Target, a bacterial helix-turn-helix transcriptional regulator (possibly a single domain of it): MHHEFDILENFGRRVRELRKEQGYSQETFAAQCGLDRTYVGGIERGERNVSLRNIELIAKTLRITISELMEGIEWGARYD

Starting nanobody: EVQLVESGGGLVQAGGSLRLSCVASGITSSDDPLAWYRQPPGNERDWVATINEDYIGYADSVKGRFTVSRDNAKNTLYLQMNSLEPEDTATYYCWDFLGEIWGQGTLVTVSS

In silico complex, binder last:
């Protein structure tokens, strides 16, 4: 495995995938979350260490649990 | 039960200022995410500003003119609106994201 794990990048990718699956543009998703568009863009690019409270807003907008939102996000991509 | 009550709306001249208040009553967490939205006449509700712990965000159309703040001891959300223009005319609503509760709204009319 050559990919370097970064939780911010993996979380951002997960958010972008779920947003697109639900048909949101980045702008409409941000407004629905009550977050500014630049902040959401930064999240999706892995540039922001998002607070748990803002993660909660994101999960609620996507109509999933926080556990479901974090699904597949693995720390460090480590093998046994 | 949580209720949100907005106040502070009124008629103001273009270029003027207003400060809106939203008082949360009932049993609430003081760190619930709260927001201001507005509905111009004949239009949909638009997001204006959010405060959620350390996060504060604004719609592009109001950045630099509006400031959201919160007094947790009073369970009150504020919106300071400066340099008002006729395009800011709307009913302003407070929104509790987790409770999914709107206030009744307070009308702001900005005269030219």

The site combined the target's helices with loop residues G34, L35, D36 and S51. The nanobody's framework W47 lay against target A31 and the G34–D36 loop, which also formed hydrogen bonds with CDR2 residues T50 and Y55. CDR1 and CDR2 both met target R53, while CDR3 reached target C33, G34, E56, L57 and K60. Numbering is sequential along each chain and follows no antibody convention.

All structures and binding effects described here were computed, not measured. Each mutant was compared with the template, meaning the best design up to that point, and every change was made in the binder.

## Mutant 1: S29D, T50S, Y58R, L98E

With S29D, T50S, Y58R and L98E, the nanobody ranked lower than the starting template and could not be placed reliably on the target. Binder L98 had rested against target E56, so a glutamate there may have brought like charges together. T50S also removed a methyl group beside target G34, and the effects could not be separated.

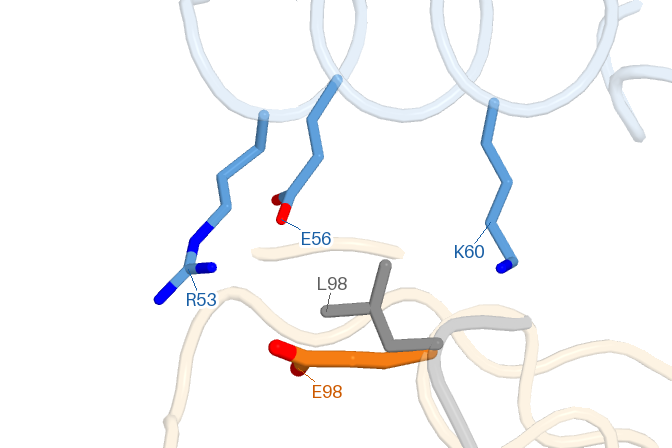
L98E is overlaid on the template's pose near target R53, E56 and K60, with the old side chain gray, the new one orange and target residues blue. The close-ups each come from a single predicted structure, whose polar contacts are dashed; the text goes by what most predictions agree on, which may be fewer bonds.

## Mutant 2: D31N, P33L, Y55N, G57E

The combination of D31N, P33L, Y55N and G57E was expected to reduce affinity. No dependable complex emerged, leaving the old contacts as the only guide. D31N removed the charge behind a salt bridge to target R53, and Y55N removed a ring that had touched target L35, Y39 and N54. Either loss could have contributed.

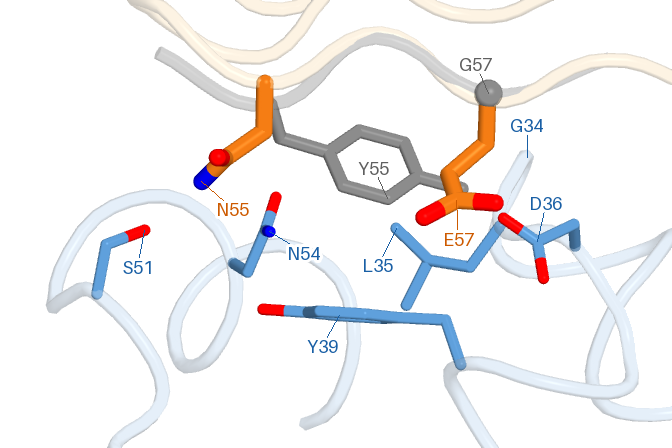
Y55N and G57E are overlaid on the template's pose near target L35, D36, Y39 and N54.

## Mutant 3: D31I, D54E, F97W, L98G

The mutant carrying D31I, D54E, F97W and L98G ranked higher and became the template. Binder F97 had contacted target C33, G34 and L57, whereas the larger W97 lay against L57 and K60 and made a backbone hydrogen bond with K60. Binder E54, one carbon longer than aspartate, reached target S51, and the unchanged binder D32 settled against target R53.

There were losses too. Binder I31 gave up the salt bridge to target R53, G98 left target E56 and only grazed K60, and framework Y37 lost its hydrogen bond to the backbone of target A31. The new contacts apparently outweighed these, though no single change could be credited.

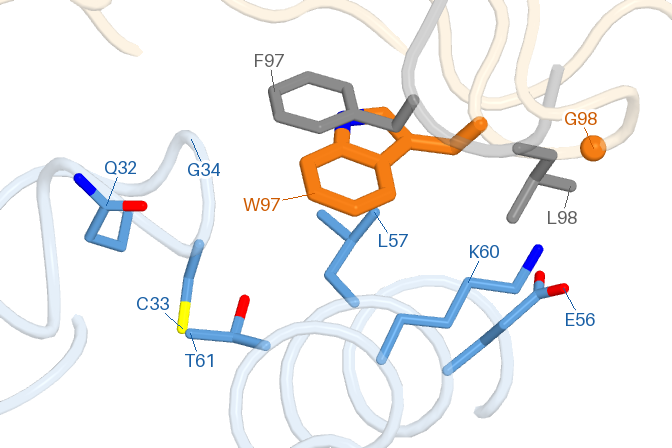
F97W and L98G are shown with target C33, G34, E56, L57 and K60.

## Mutant 4: Y55D

Y55D was expected to reduce affinity sharply. In the template, the tyrosine lay against target L35 and Y39 and hydrogen-bonded with D36, including its backbone. The mutant had no trustworthy binding geometry. Aspartate probably failed to replace the ring's surface and reach, and it would also have put a negative charge near target D36.

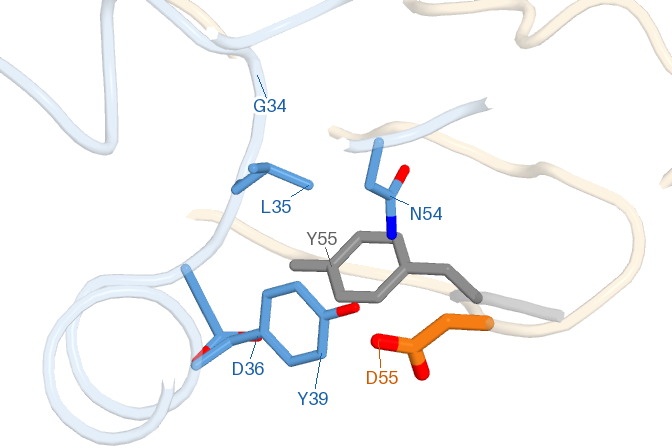
Y55D is overlaid on the template's pose beside target L35, D36 and Y39.

## Mutant 5: D32Q

D32Q left the ranking about the same, and the template was kept. Binder D32 had leaned on target R53 and formed a salt bridge with it, while glutamine only brushed that residue. Elsewhere, binder Y37 regained its bond to target A31, and binder P33 lost contact with target L57. The salt bridge therefore seemed dispensable, or its loss was offset.

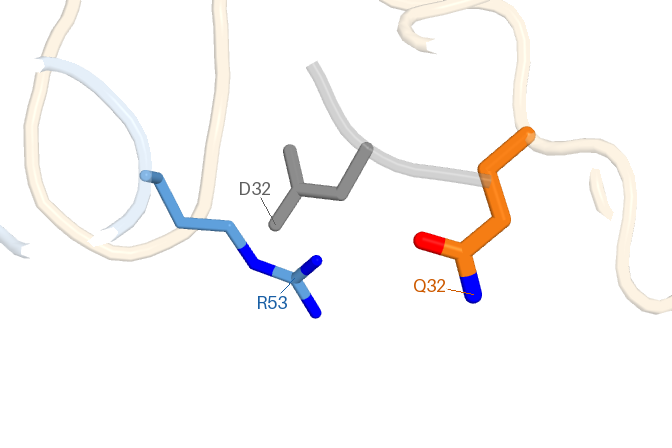
D32Q is shown beside target R53, with the template overlaid on the mutant's pose.

## Mutant 6: E100K

After the change E100K, the design ranked far lower. The CDR3 glutamate had rested against target K60 in a salt bridge, and with lysine there the complex could not be modelled with confidence. Reversing the charge likely turned attraction into repulsion.

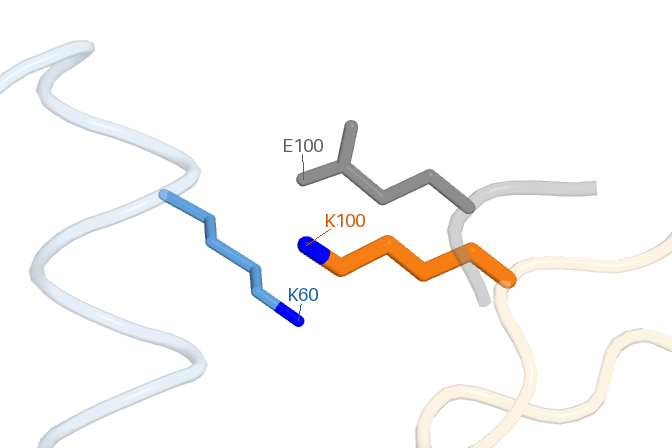
E100K is shown with target K60.

## Mutant 7: D32Y, P33D, N52P, W97R

Together, D32Y, P33D, N52P and W97R ranked far below the template, with no reliable placement. Binder P33 and W97 had both touched target L57, a nonpolar side chain that charged replacements would probably suit poorly. N52P also removed an amide that could account for the hydrogen bond to target N54, and D32Y removed the charge paired with target R53.

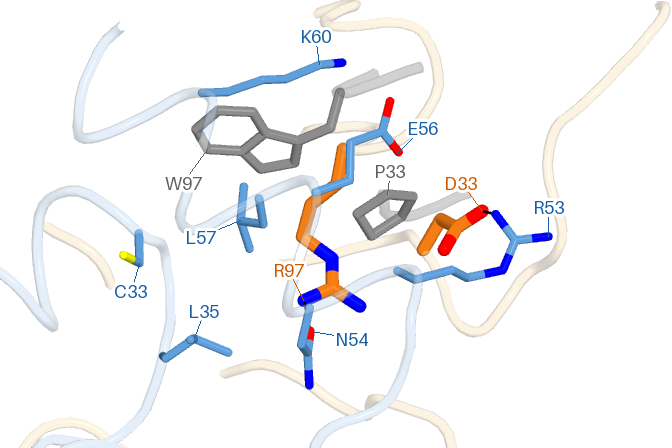
W97R and P33D are shown with target C33, R53, L57 and K60.

## Mutant 8: T50R

A large drop in affinity was predicted for T50R. The small threonine had hydrogen-bonded to the backbone of target G34. Glycine has no side chain, so a partner can approach it closely, and arginine may simply not have fitted. The mutant's pose was too uncertain to confirm this.

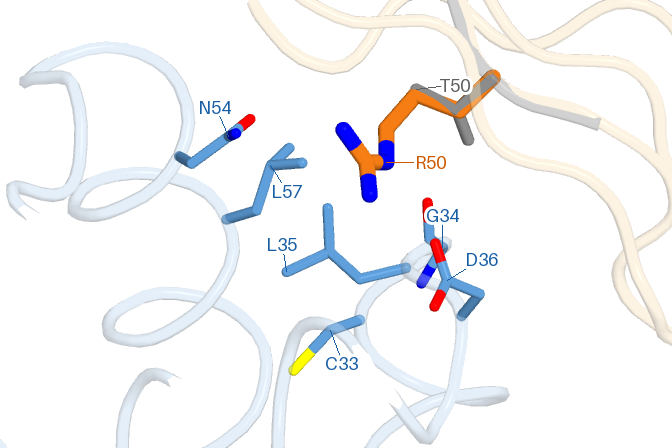
T50R is overlaid on the template's pose near target C33, G34, L35 and D36.

## Mutant 9: D32N, T50H, N52Y, Y55K

The changes D32N, T50H, N52Y and Y55K gave a much lower ranking and no credible complex. In CDR2, T50, N52 and Y55 had hydrogen-bonded to target G34, N54 and D36, respectively. Rings in place of small polar residues, and a flexible lysine in place of tyrosine, plausibly disrupted that network.

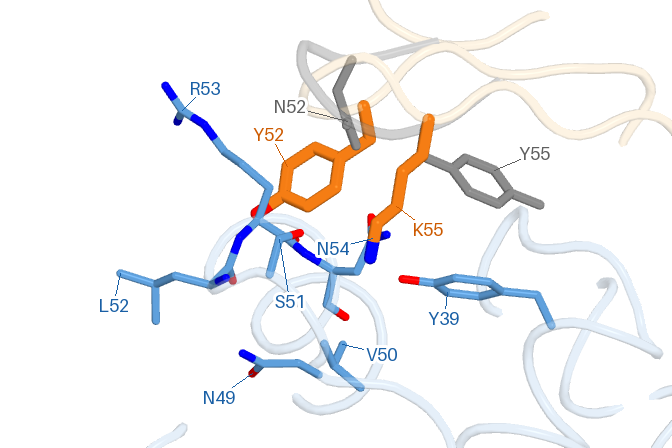
Y55K and N52Y are overlaid on the template's pose near target Y39, S51, R53 and N54.

## Mutant 10: P33G, G57R, Y58L, G98N

P33G, G57R, Y58L and G98N were together expected to reduce affinity greatly. Binder P33 had contacted target L57, but binder G57 and Y58 had only skimmed target D36, as G98 had target K60. These light contacts did not readily explain so large an effect, and the new pose was uncertain. Adding or removing glycines may have altered the loops' shapes.

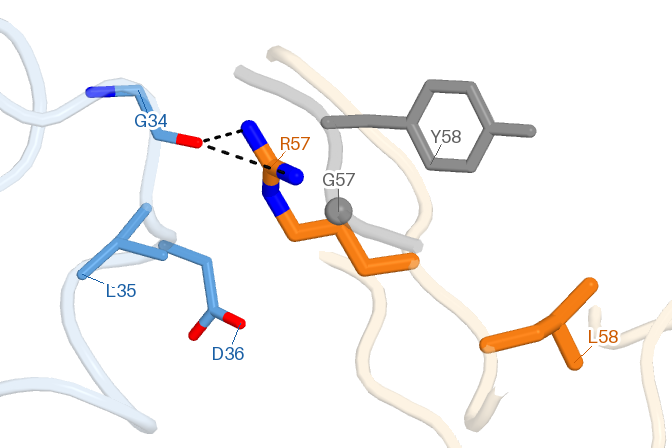
G57R and Y58L are shown with target G34, L35 and D36.

## Mutant 11: P33T

P33T ranked far higher and was carried into the template. Threonine touched target L57 just as proline had, and the gains appeared elsewhere: binder N52 met target R53, W97 extended onto target C33, and G98 formed a backbone hydrogen bond with target K60. Proline's ring restricts the backbone, so replacing it with a compact side chain may have let the neighbouring loops seat more closely.

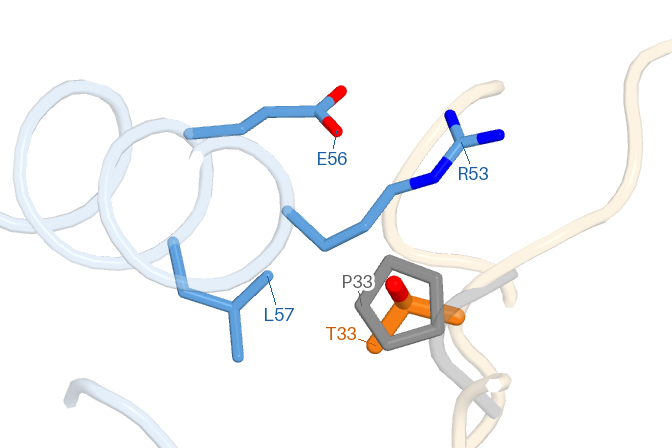
P33T is shown with target R53, E56 and L57.

## Mutant 12: E53S

With E53S, predicted affinity was essentially unchanged, and the change was not adopted. Binder E53 had no persistent target contact in this template, whereas serine hydrogen-bonded to target R53. Such a bond may add little when it merely replaces bonds to water.

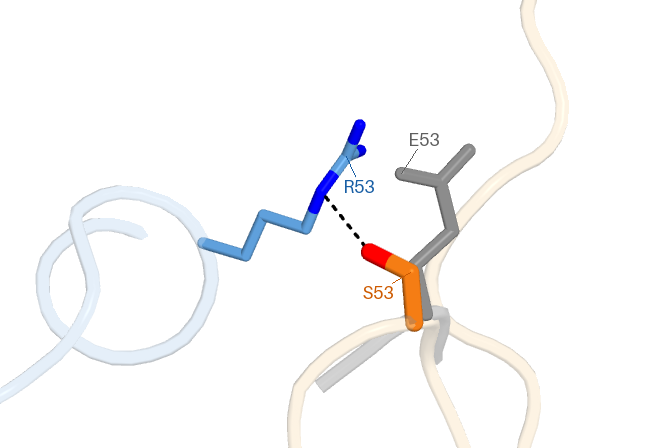
Binder E53S is shown beside target R53.

## Mutant 13: G99R

G99R was expected to enhance affinity, and this mutant became the template. Neither glycine nor arginine held a lasting contact with the target, so direct contacts did not explain the gain. One possibility is that replacing glycine made CDR3 less flexible.

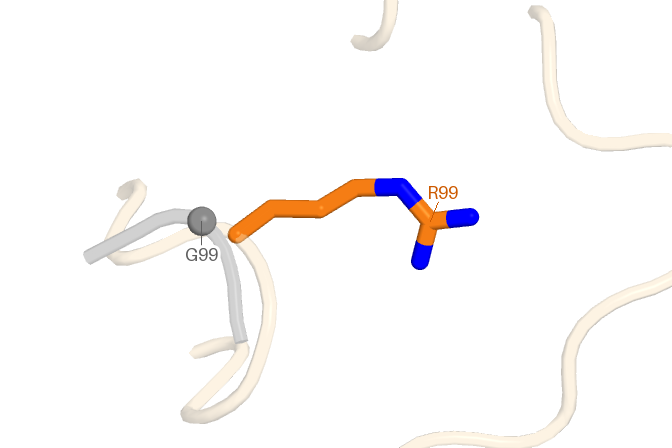
G99R is shown with no target residue close enough to be drawn.

## Mutant 14: T50S, E53K, E54L, Y55M

Combining T50S, E53K, E54L and Y55M put the design far below the template and left its placement unresolved. In the template, binder E53 now formed a salt bridge with target R53, which lysine would be expected to repel. Binder E54 had touched target S51, a polar neighbour perhaps less suited to leucine. Methionine kept some nonpolar bulk at binder position 55 but lacked tyrosine's ring and its hydroxyl for bonding to target D36.

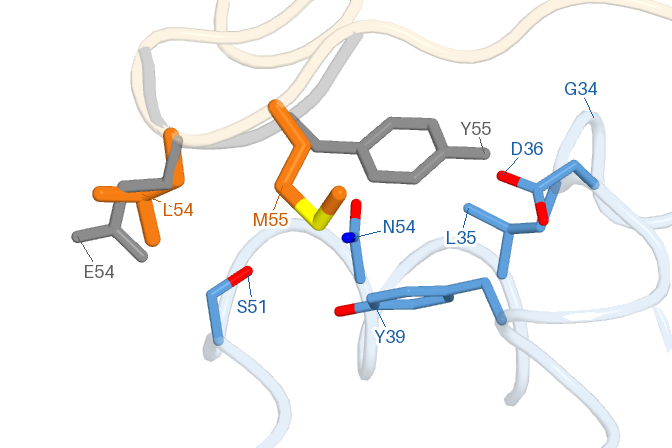
Y55M and E54L are overlaid on the template's pose near target L35, D36, Y39 and S51.

## Mutant 15: W97Y

The W97Y mutant ranked lower. Tyrosine kept the contact with target L57 and the backbone hydrogen bond with K60, but no longer lay against C33 or K60. Binder G98 also lost its backbone bond to target K60, and E100 lost its close packing there. The smaller ring seemed unable to span the patch that tryptophan covered.

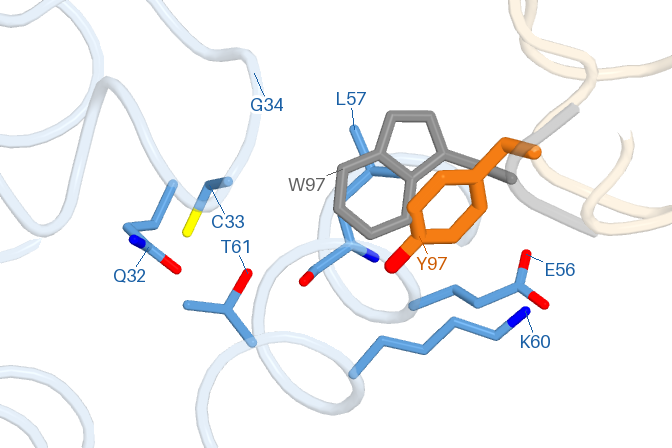
W97Y is shown with target C33, L57 and K60.

## Mutant 16: I31A, T33R, N52H, Y55H

For I31A, T33R, N52H and Y55H, the expected loss of affinity was large, and no convincing pose was found. Arginine may have crowded the spot where binder T33 met target L57. The histidines may have lacked the geometry to reproduce the bonds from binder N52 to target N54 and from Y55 to target D36. Binder I31 had made a backbone hydrogen bond with target R53, which alanine could in principle keep.

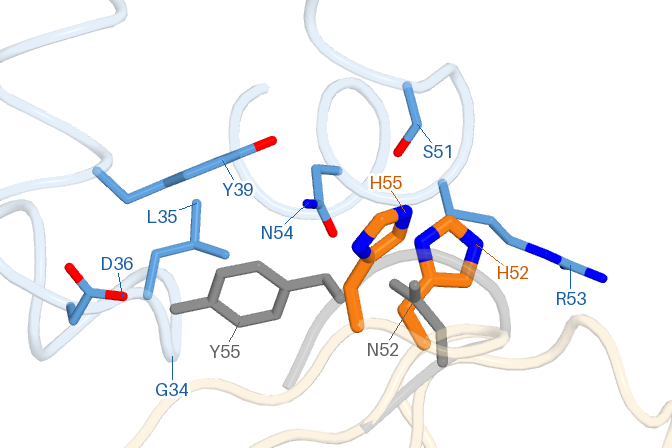
Y55H and N52H are overlaid on the template's pose near target D36, Y39, R53 and N54.

## The final design and what the target favored

The best design was mutant 13, which carried D31I, P33T, D54E, F97W, L98G and G99R and ranked far higher than the start. Its interface was predicted with confidence.

Final nanobody: EVQLVESGGGLVQAGGSLRLSCVASGITSSIDTLAWYRQPPGNERDWVATINEEYIGYADSVKGRFTVSRDNAKNTLYLQMNSLEPEDTATYYCWDWGREIWGQGTLVTVSS

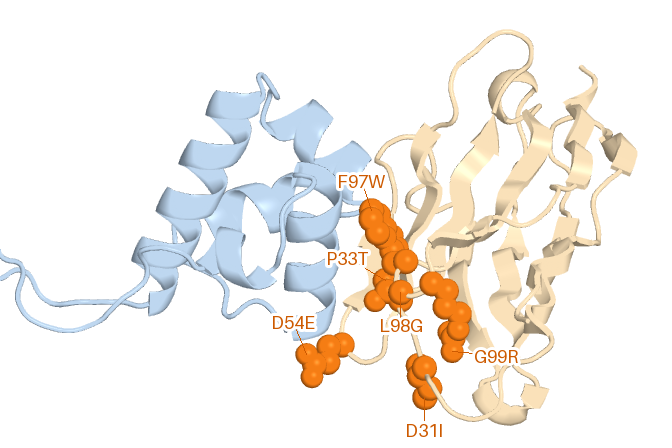
The final complex is shown with the target pale blue, the binder pale orange and the side chains that differ from the start as orange spheres.

In CDR3, the predictions favored a broad aromatic side chain at position 97, with tryptophan spanning target C33, L57 and K60, and an acidic residue at 100 to pair with K60. Arginine was preferred to glycine at binder position 99, for reasons the contacts left open. In CDR1, threonine was strongly preferred to proline at 33, beside target L57.

In CDR2, the favored pattern was tyrosine at 55 against target L35, D36 and Y39, with a small hydrogen-bonding residue at 50 next to target G34. Binder N52 bonded to target N54 and binder E54 touched target S51, though neither position was varied alone. Framework W47 covered the target's G34–D36 loop and was never changed. Near target R53 there was more latitude, since binder positions 32 and 53 each accepted a neutral polar residue.

The clearest things to avoid in the binder, according to the predictions, were aspartate at 55, a bulky arginine at 50, a positive charge at 100 and a smaller ring at 97.